The target is a response regulator receiver protein.

Target sequence: MPLLVSVRDLVFRSKIHAAAERLGVTVRFAPRGARLSDAARELGQGTVIADLSEPGVLDEVRAARQAGLPVRVIGFLGHVEVELAGAARAAGVDEVISRGQFVQRLDGLLTEHAG

Starting nanobody, numbered sequentially along the chain: EVQLLESGGGEVQPGGSLRLSCAASGFTISTMEMSWYRQAPGKQREWVSTIDYRGFIFYAESVKGRFTISRDNAKNTLYLQMSSLRAEDTAVYYCAAADQFSDDSSSGDEFGYDYWGQGTLVTVKP

A model of the two together, with the target as the first chain:
């Protein structure tokens, strides 16, 4: 099942890439200039990991939902609060986790969703 | 020492086709995220298409089905085949390259790209 990573933070992209290489799994990275909805359309189906702190990302999740793209969206925030998590879920994010939880769960997320 | 050199721009009638080339020197394009951007007069530079280091291809919705990105690793050259051109495609087209992964947060510009060409003008006549 394909996995798309929509994360612009270069350090975080590098951490995800290093984990994917170590685990022997394939991960697609959304181009830095691409809208999440356009990149998700090229994925077709699968899982999108999104950095919810990026400007406009929830609007792009809404666009992907409006387009009916069959993707699961896992989003992370540097600081997760009830209101922010609620807004993300309302936009169509399936799972909202903290950055710390994402780092802790990274290997499991890659092996479960990539491949 | 790193250079990206676009060519192939020009004037074309609506519905016409052009092929843009971006010759790279000083690095190997197959290891990079390679993108096309465009900038119409009075507008912000916008993303058009990308081929990443693994060969995955992405298009902006506005060009999907009309433009085709490709690369020739032997010639170290990126291409953009444009067809069914419209007036709104008139712009200066830029080739851009970036390492997809880096611990150095100072690399790249506001779009995250390390290298840019000077651009090639595409004009679609009314």
């Amino acid at each position: 099942m394909p996995l798309l990573v929509s994360v612009r933070d270069l350090v975080f992209r590098s951490k995800i890439h290093a984990a994917a290489e170590r685990l022997g799994v394939t991960v697609r990275f959304a181009p830095r200039g691409a809208r999440l909805s356009d990149a998700a359309r090229e994925l077709g189906q699968g899982t999108v990991i999104a950095d919810l702190s990026e400007p406009g990302v929830l609007d792009e999740v809404r666009a992907a939902r409006q387009a009916g793209l069959p993707v699961r969206v896992i989003g992370f925030l540097g600081h997760v609060e009830v209101e922010l998590a609620g807004a993300a879920r309302a936009a169509g994010v399936d799972e909202v986790i903290s950055r710390g939880q994402f780092v802790q769960r990274l290997d499991g997320l890659l092996t479960e969703h990539a491949g | 020492e790193v250079q990206l050199l676009e060519s192939g721009g020009g004037e074309v009638q609506p519905g016409g086709s052009l092929r843009l080339s971006c010759a790279a020197s000083g690095f190997t394009i197959s290891t990079m995220e390679m993108s096309w951007y465009r900038q119409a007069p009075g507008k912000q530079r916008e993303w058009v298409s990308t081929i990443d280091y693994r060969g995955f291809i992405f298009y902006a919705e506005s060009v999907k089905g009309r433009f085709t990105i490709s690369r020739d690793n032997a010639k170290n050259t990126l291409y953009l085949q444009m067809s069914s051109l419209r007036a709104e495609d008139t712009a200066v087209y830029y080739c851009a390259a970036a390492d997809q992964f880096s611990d150095d947060s100072s690399s790249g510009d506001e779009f995250g790209y390390d290298y840019w060409g000077q651009g090639t003008l595409v004009t679609v006549k009314p």

All structures and outcomes here come from computational prediction, and none was measured.

## Design 1: S102H/D103T

In the binder's CDR3, S102 grazed the target's L10 and S14, while D103 had no consistent partner. S102H/D103T left predicted affinity essentially unchanged and was not kept. The light contact passed to T103, suggesting that neither original side chain contributed much.

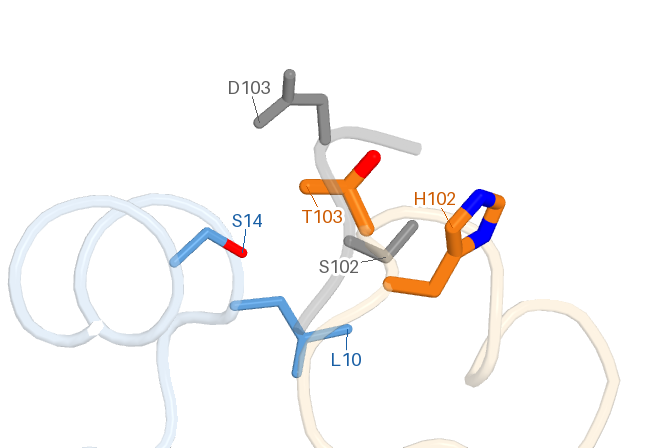
S102H/D103T near target L10 and S14, with old side chains in gray, new ones in orange and target residues in blue. In every panel, a dashed line is a polar contact in that particular model; a bond that most other predictions lack is treated as absent in the text.

## Design 2: F101Q

F101Q replaced a CDR3 ring that lay against the target's R13, H17 and F29. Predicted affinity fell sharply. The glutamine only brushed target H17 and E21, and binder D99 and Q100 lost their backbone hydrogen bonds to target R32. The ring probably both covered this patch and held the neighboring loop in place.

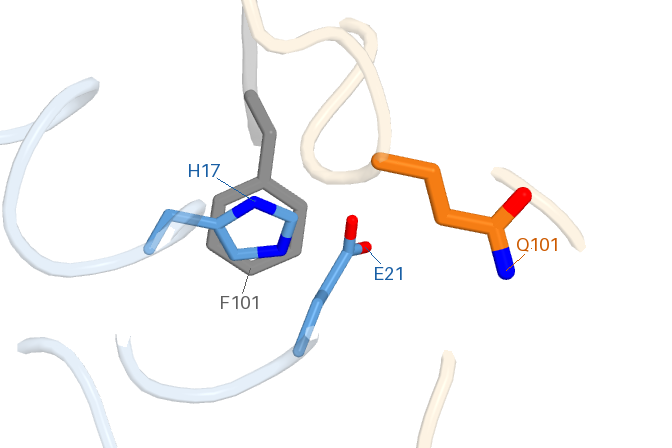
F101Q near target H17 and E21, with the old binder superimposed on the new pose.

## Design 3: R54H/F58L/S102G

In CDR2, R54 formed a salt bridge with target E21, and F58 nestled among target L4, P31, A39 and E42. Substituting both, along with the binder's lightly engaged S102, was computed to be strongly unfavorable. No reliable binding mode emerged. Losing the ring or the charge could have been responsible, but their effects were not separable.

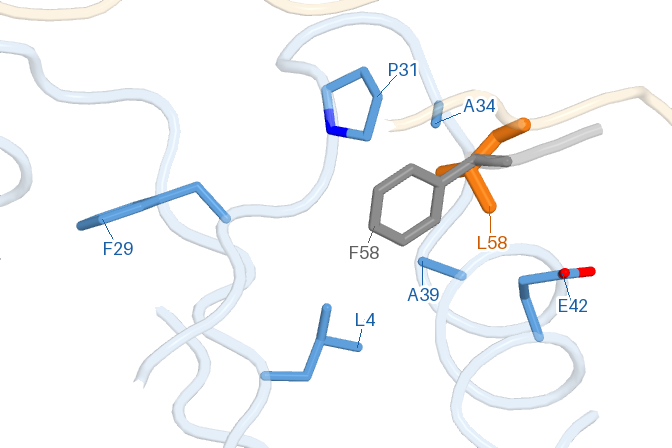
The F58L site, surrounded by target L4, P31, A39 and E42.

## Design 4: E33P

E33, in CDR1, paired with target R13, rested against P31 and hydrogen-bonded to the backbone of R32. With E33P, the nanobody was expected to be a much weaker binder and could not be placed with confidence. Proline offers neither polar interaction and may also have distorted the local backbone.

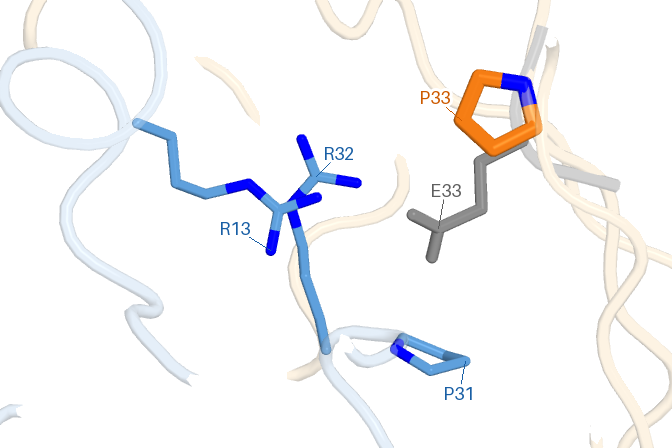
E33P superimposed on the earlier pose, beside target R13, P31 and R32.

## Design 5: Q100D

Q100D put an acid at a CDR3 position that had made a backbone hydrogen bond to target R32. The predicted effect was negative, even though D100 formed salt bridges with target R13 and R32, and binder Y113 gained contact with R32. Those ion pairs may not have repaid the cost of stripping water from a carboxylate.

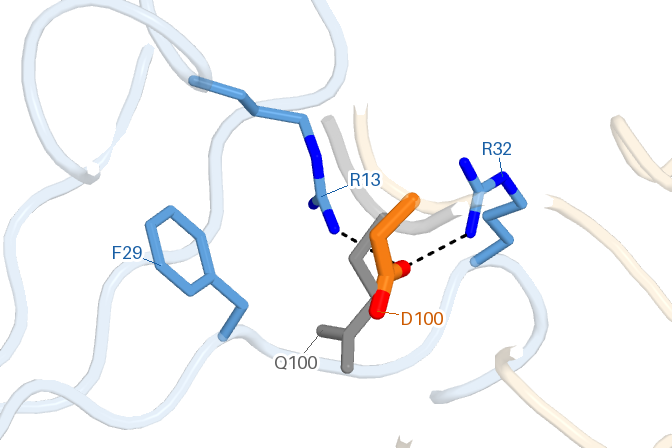
Q100D among target R13, F29 and R32.

## Design 6: F56D/F101Q/D103Y

The binder's F56, in CDR2, lay on target T26 and R28, its F101 covered target R13, H17 and F29, and its D103 was free. With all three substituted, the design was predicted to bind far worse, and its placement was uncertain. F101Q had been very costly alone and could have sufficed to explain this.

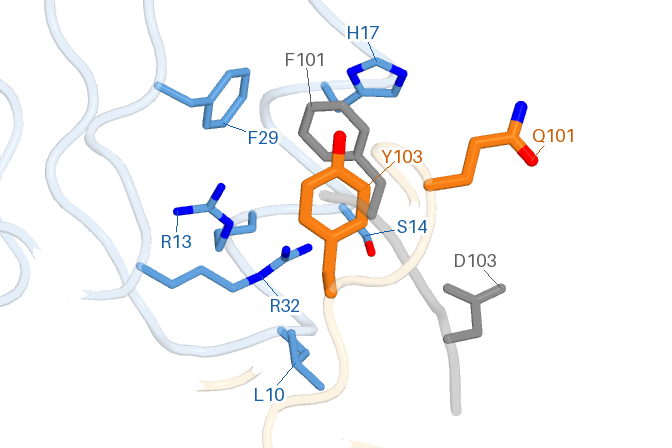
The F101Q and D103Y sites, with target R13, H17, F29 and their neighbors.

## Design 7: F56E/F101H/S102Q

The binder rings on target T26/R28 and R13/H17/F29 were again replaced, this time together with the peripheral S102. Predicted affinity dropped steeply, leaving no trustworthy pose. Histidine's polar ring may be a poor stand-in for phenylalanine, although the acid at position 56 could equally have been the cause.

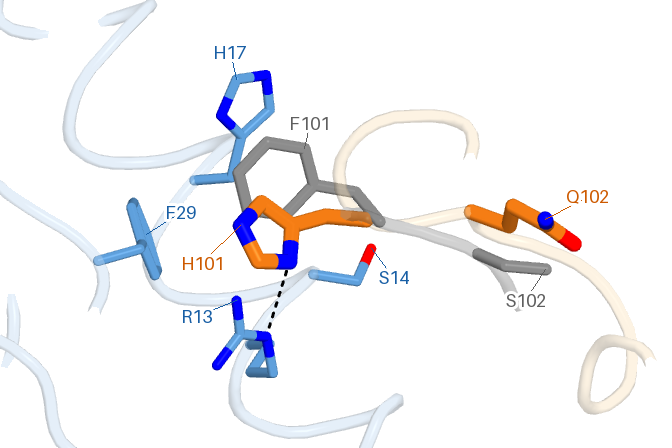
The F101H and S102Q sites near target R13, S14, H17 and F29.

## Design 8: F58Y

F58Y added a hydroxyl to the CDR2 ring seated among target L4, P31, A39 and E42. It was computed to be favorable and replaced the start as the best design so far. Y58 kept all those contacts except L4. A hydroxyl might suit the polar rim near target E42, but no new hydrogen bond accounted for the gain.

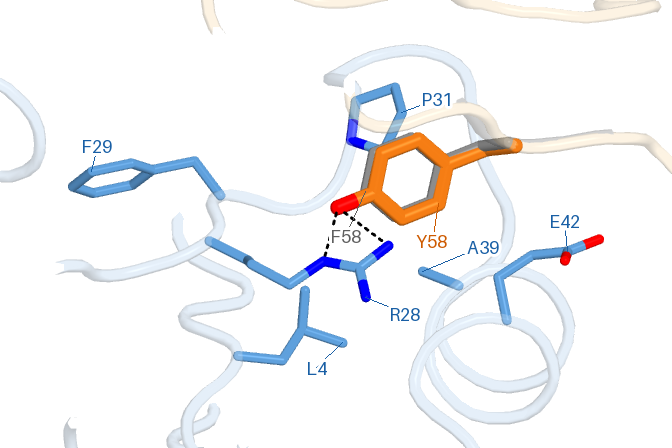
F58Y amid target L4, P31, A39 and E42.

## Design 9: T31S/Y58F/Q100E

Binder T31, in CDR1, had no lasting contact, Y58 sat on target P31, A39 and E42, and binder Q100 now only skimmed target R13, F29 and R32. The predicted effect of T31S/Y58F/Q100E was strongly negative.

S31 stayed free, F58 regained target L4, and E100 made a salt bridge with target R13 and a backbone hydrogen bond to R32. Undoing F58Y probably cost something, and an acid at position 100 again accompanied a loss despite finding a partner.

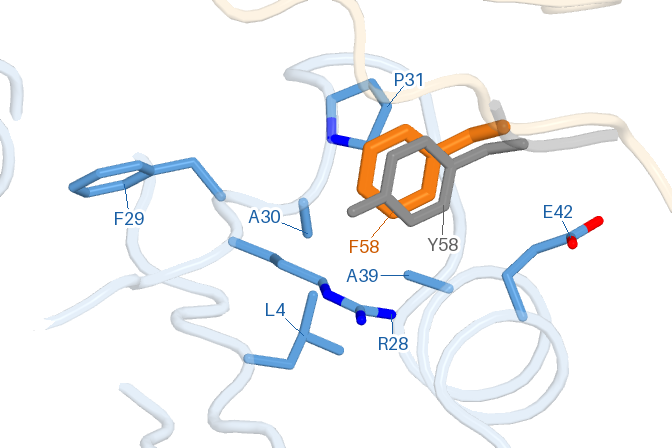
The Y58F reversion beside target L4, P31, A39 and E42.

## Design 10: R54Q/Q100L

In the Y58 design, binder R54 lay loosely by target E21, T26 and V27, as did binder Q100 by target R13, F29 and R32. With R54Q/Q100L, predicted affinity rose, and both substitutions were carried forward.

Q54 remained marginal, whereas L100 settled against target H17 and F29 and made backbone hydrogen bonds to R13 and R32. Binder Y58, A98 and F101 gained packing, though E33 lost its salt bridge to target R13. Leucine's nonpolar fit against two rings seemed the likelier cause, but it was never tried alone.

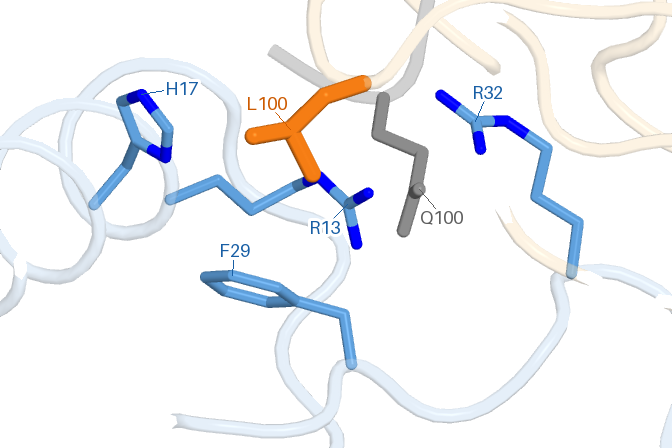
Q100L with target R13, H17, F29 and R32.

## Design 11: D104P/S106D

Further along CDR3, D104 leaned on target R8 and formed a salt bridge with it, while binder S106 had no regular contact. D104P/S106D was computed to be neutral and was not retained. P104 only grazed target R8 and R32, and D106 stayed free. New interactions, from binder E61 to target R41 and binder S102 to target R32, may have offset the losses.

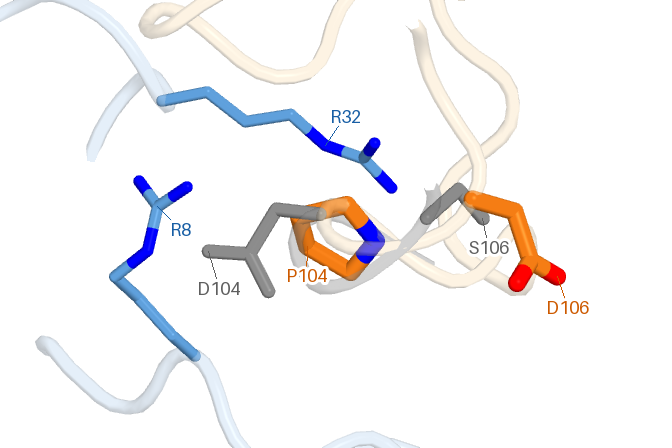
D104P/S106D with target R8 and R32.

## Design 12: Y59L/L100K/E110D

Binder Y59 made backbone hydrogen bonds to target R41 and E42. In CDR3, L100 covered target H17 and F29, and E110 just reached target R8. Y59L/L100K/E110D was expected to be a far weaker binder.

K100 touched and hydrogen-bonded to target H17 but gave up F29 and both of its backbone bonds. L59 kept only glancing contacts, and D110 had none that persisted. Charge at position 100 again looked unsuitable, although the disturbance in CDR2 may have shared the blame.

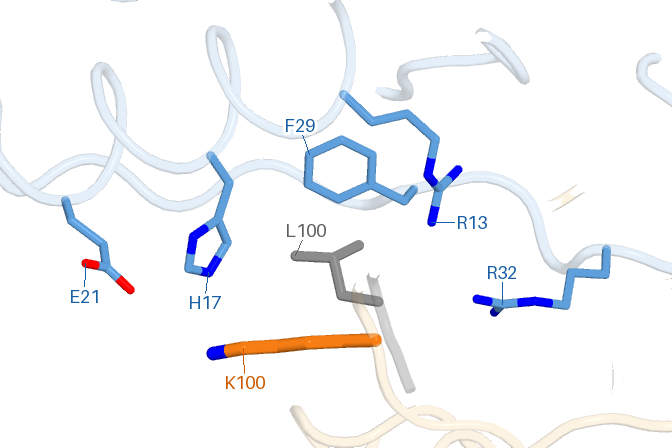
L100K near target R13, H17, F29 and R32.

## Design 13: D104P

D104P, now alone, removed the binder acid paired with target R8. Predicted affinity held steady, so design 10 remained the best so far. Proline rested on target R8 and R32, and binder S102 gained a hydrogen bond to R32 as binder E33 lost its salt bridge there. The ion pair with R8 appeared dispensable.

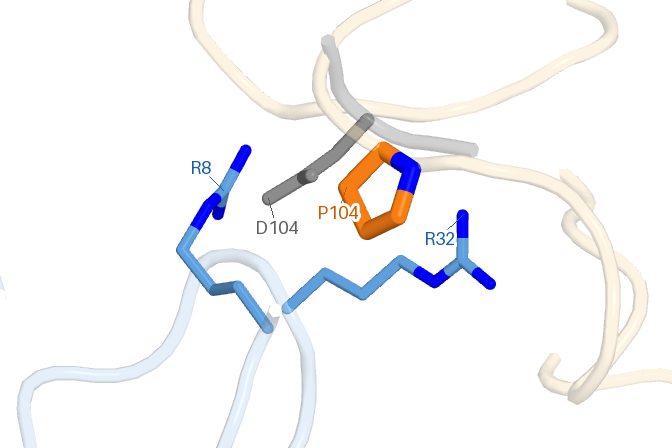
D104P beside target R8 and R32.

## Design 14: Y53F/D104P/Y113E

Y53, in CDR2, brushed target H17, while in CDR3 D104 paired with target R8 and Y113 lay against target R32. Y53F/D104P/Y113E was predicted to bind better and became the best design so far.

F53 closed onto target H17, P104 met target R8, R13 and R32, and E113 made no stable contact. Binder Y37 also reached target G33, and Q54 hydrogen-bonded to the backbone of target V27, though some polar contacts elsewhere were lost. Since D104P alone had been neutral, the gain presumably needed at least one of the other substitutions.

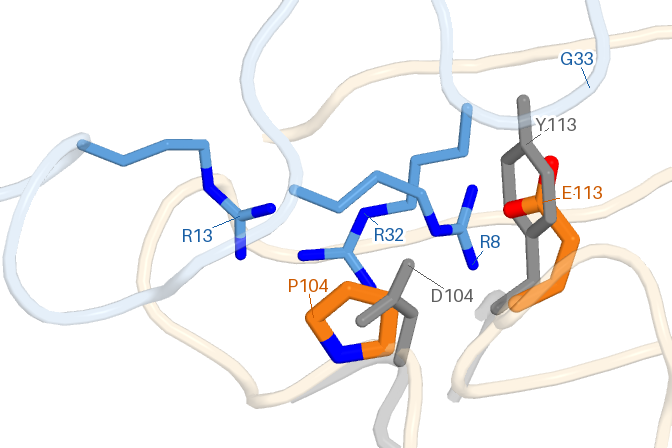
D104P and Y113E with target R8, R13, R32 and G33.

## Design 15: E33W/F56E/D103W

Binder E33 held target P31 and the backbone of R32, binder F56 covered target T26 and R28, and binder D103 skimmed target L10 and R32. Replacing all three was computed to be highly unfavorable, with no dependable pose. Tryptophan at position 33 may have crowded target P31, and losing the F56 ring may have added to the cost.

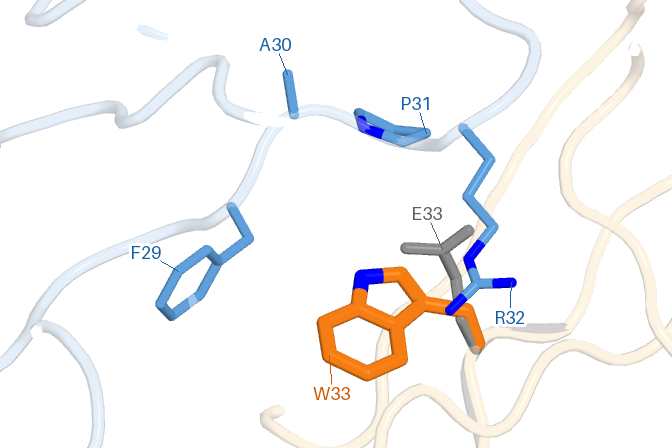
E33W superimposed on the earlier pose, by target F29, A30, P31 and R32.

## Design 16: P104Y

P104Y put an aromatic ring where the CDR3 proline met target R8, R13 and R32. The design was predicted to bind about equally well, and proline stayed. Tyrosine touched the same arginines, suggesting a tolerant position, while binder F53 lost its packing against target H17.

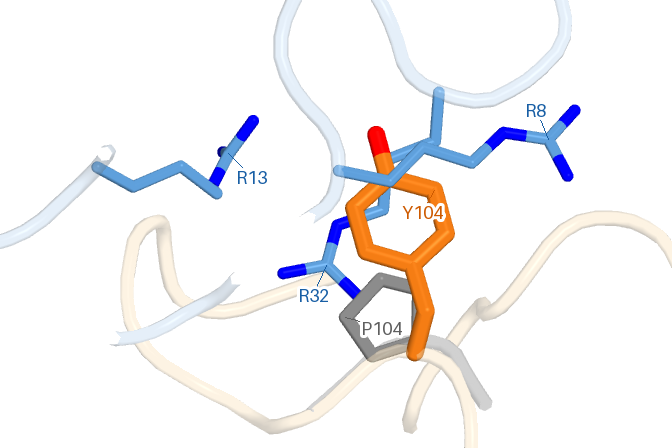
P104Y among target R8, R13 and R32.

## What the predictions favor

The best overall was design 14, which carried Y53F/R54Q/F58Y/Q100L/D104P/Y113E and was expected to be a much stronger binder than the start, with a confidently modelled interface.

Final sequence: EVQLLESGGGEVQPGGSLRLSCAASGFTISTMEMSWYRQAPGKQREWVSTIDFQGFIYYAESVKGRFTISRDNAKNTLYLQMSSLRAEDTAVYYCAAADLFSDPSSSGDEFGEDYWGQGTLVTVKP

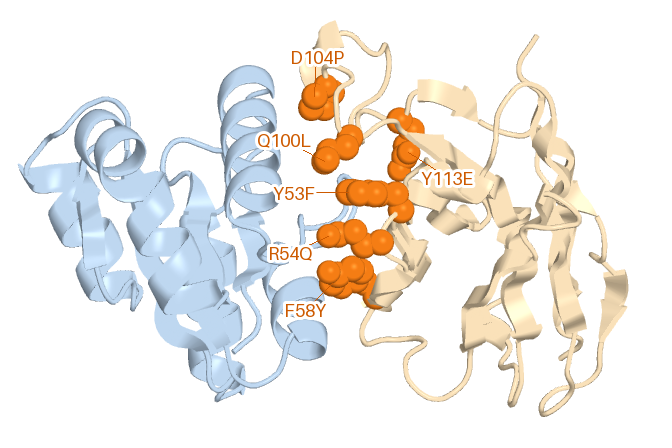
The final complex, with the target in pale blue, the binder in pale orange and side chains that differ from the start as orange spheres.

Although this face of the target is rich in arginine, the predictions favor nonpolar side chains at the heart of CDR3: L100 against target H17 and F29, and F101 against target S14 and H17. The loop engages target R13 and R32 largely through backbone hydrogen bonds and packing.

Around target P31, they favor tyrosine over phenylalanine at binder position 58, and keeping E33 for its hydrogen bond to the target backbone. Binder F56, over target T26 and R28, also looks worth keeping, though it was only changed in combination. Framework W47 adds packing, and E61 and K64 pair with target R41 and E42, but these binder residues were never varied. Binder positions 102 to 104 and 106 tolerated some substitution.

The predictions argue against a polar replacement for F101, proline at position 33 and aspartate at 100. With less certainty, they also disfavor other charges at 100, bulk at 33 and acids at 56. At position 100 especially, a new salt bridge to an arginine was no sign of higher predicted affinity.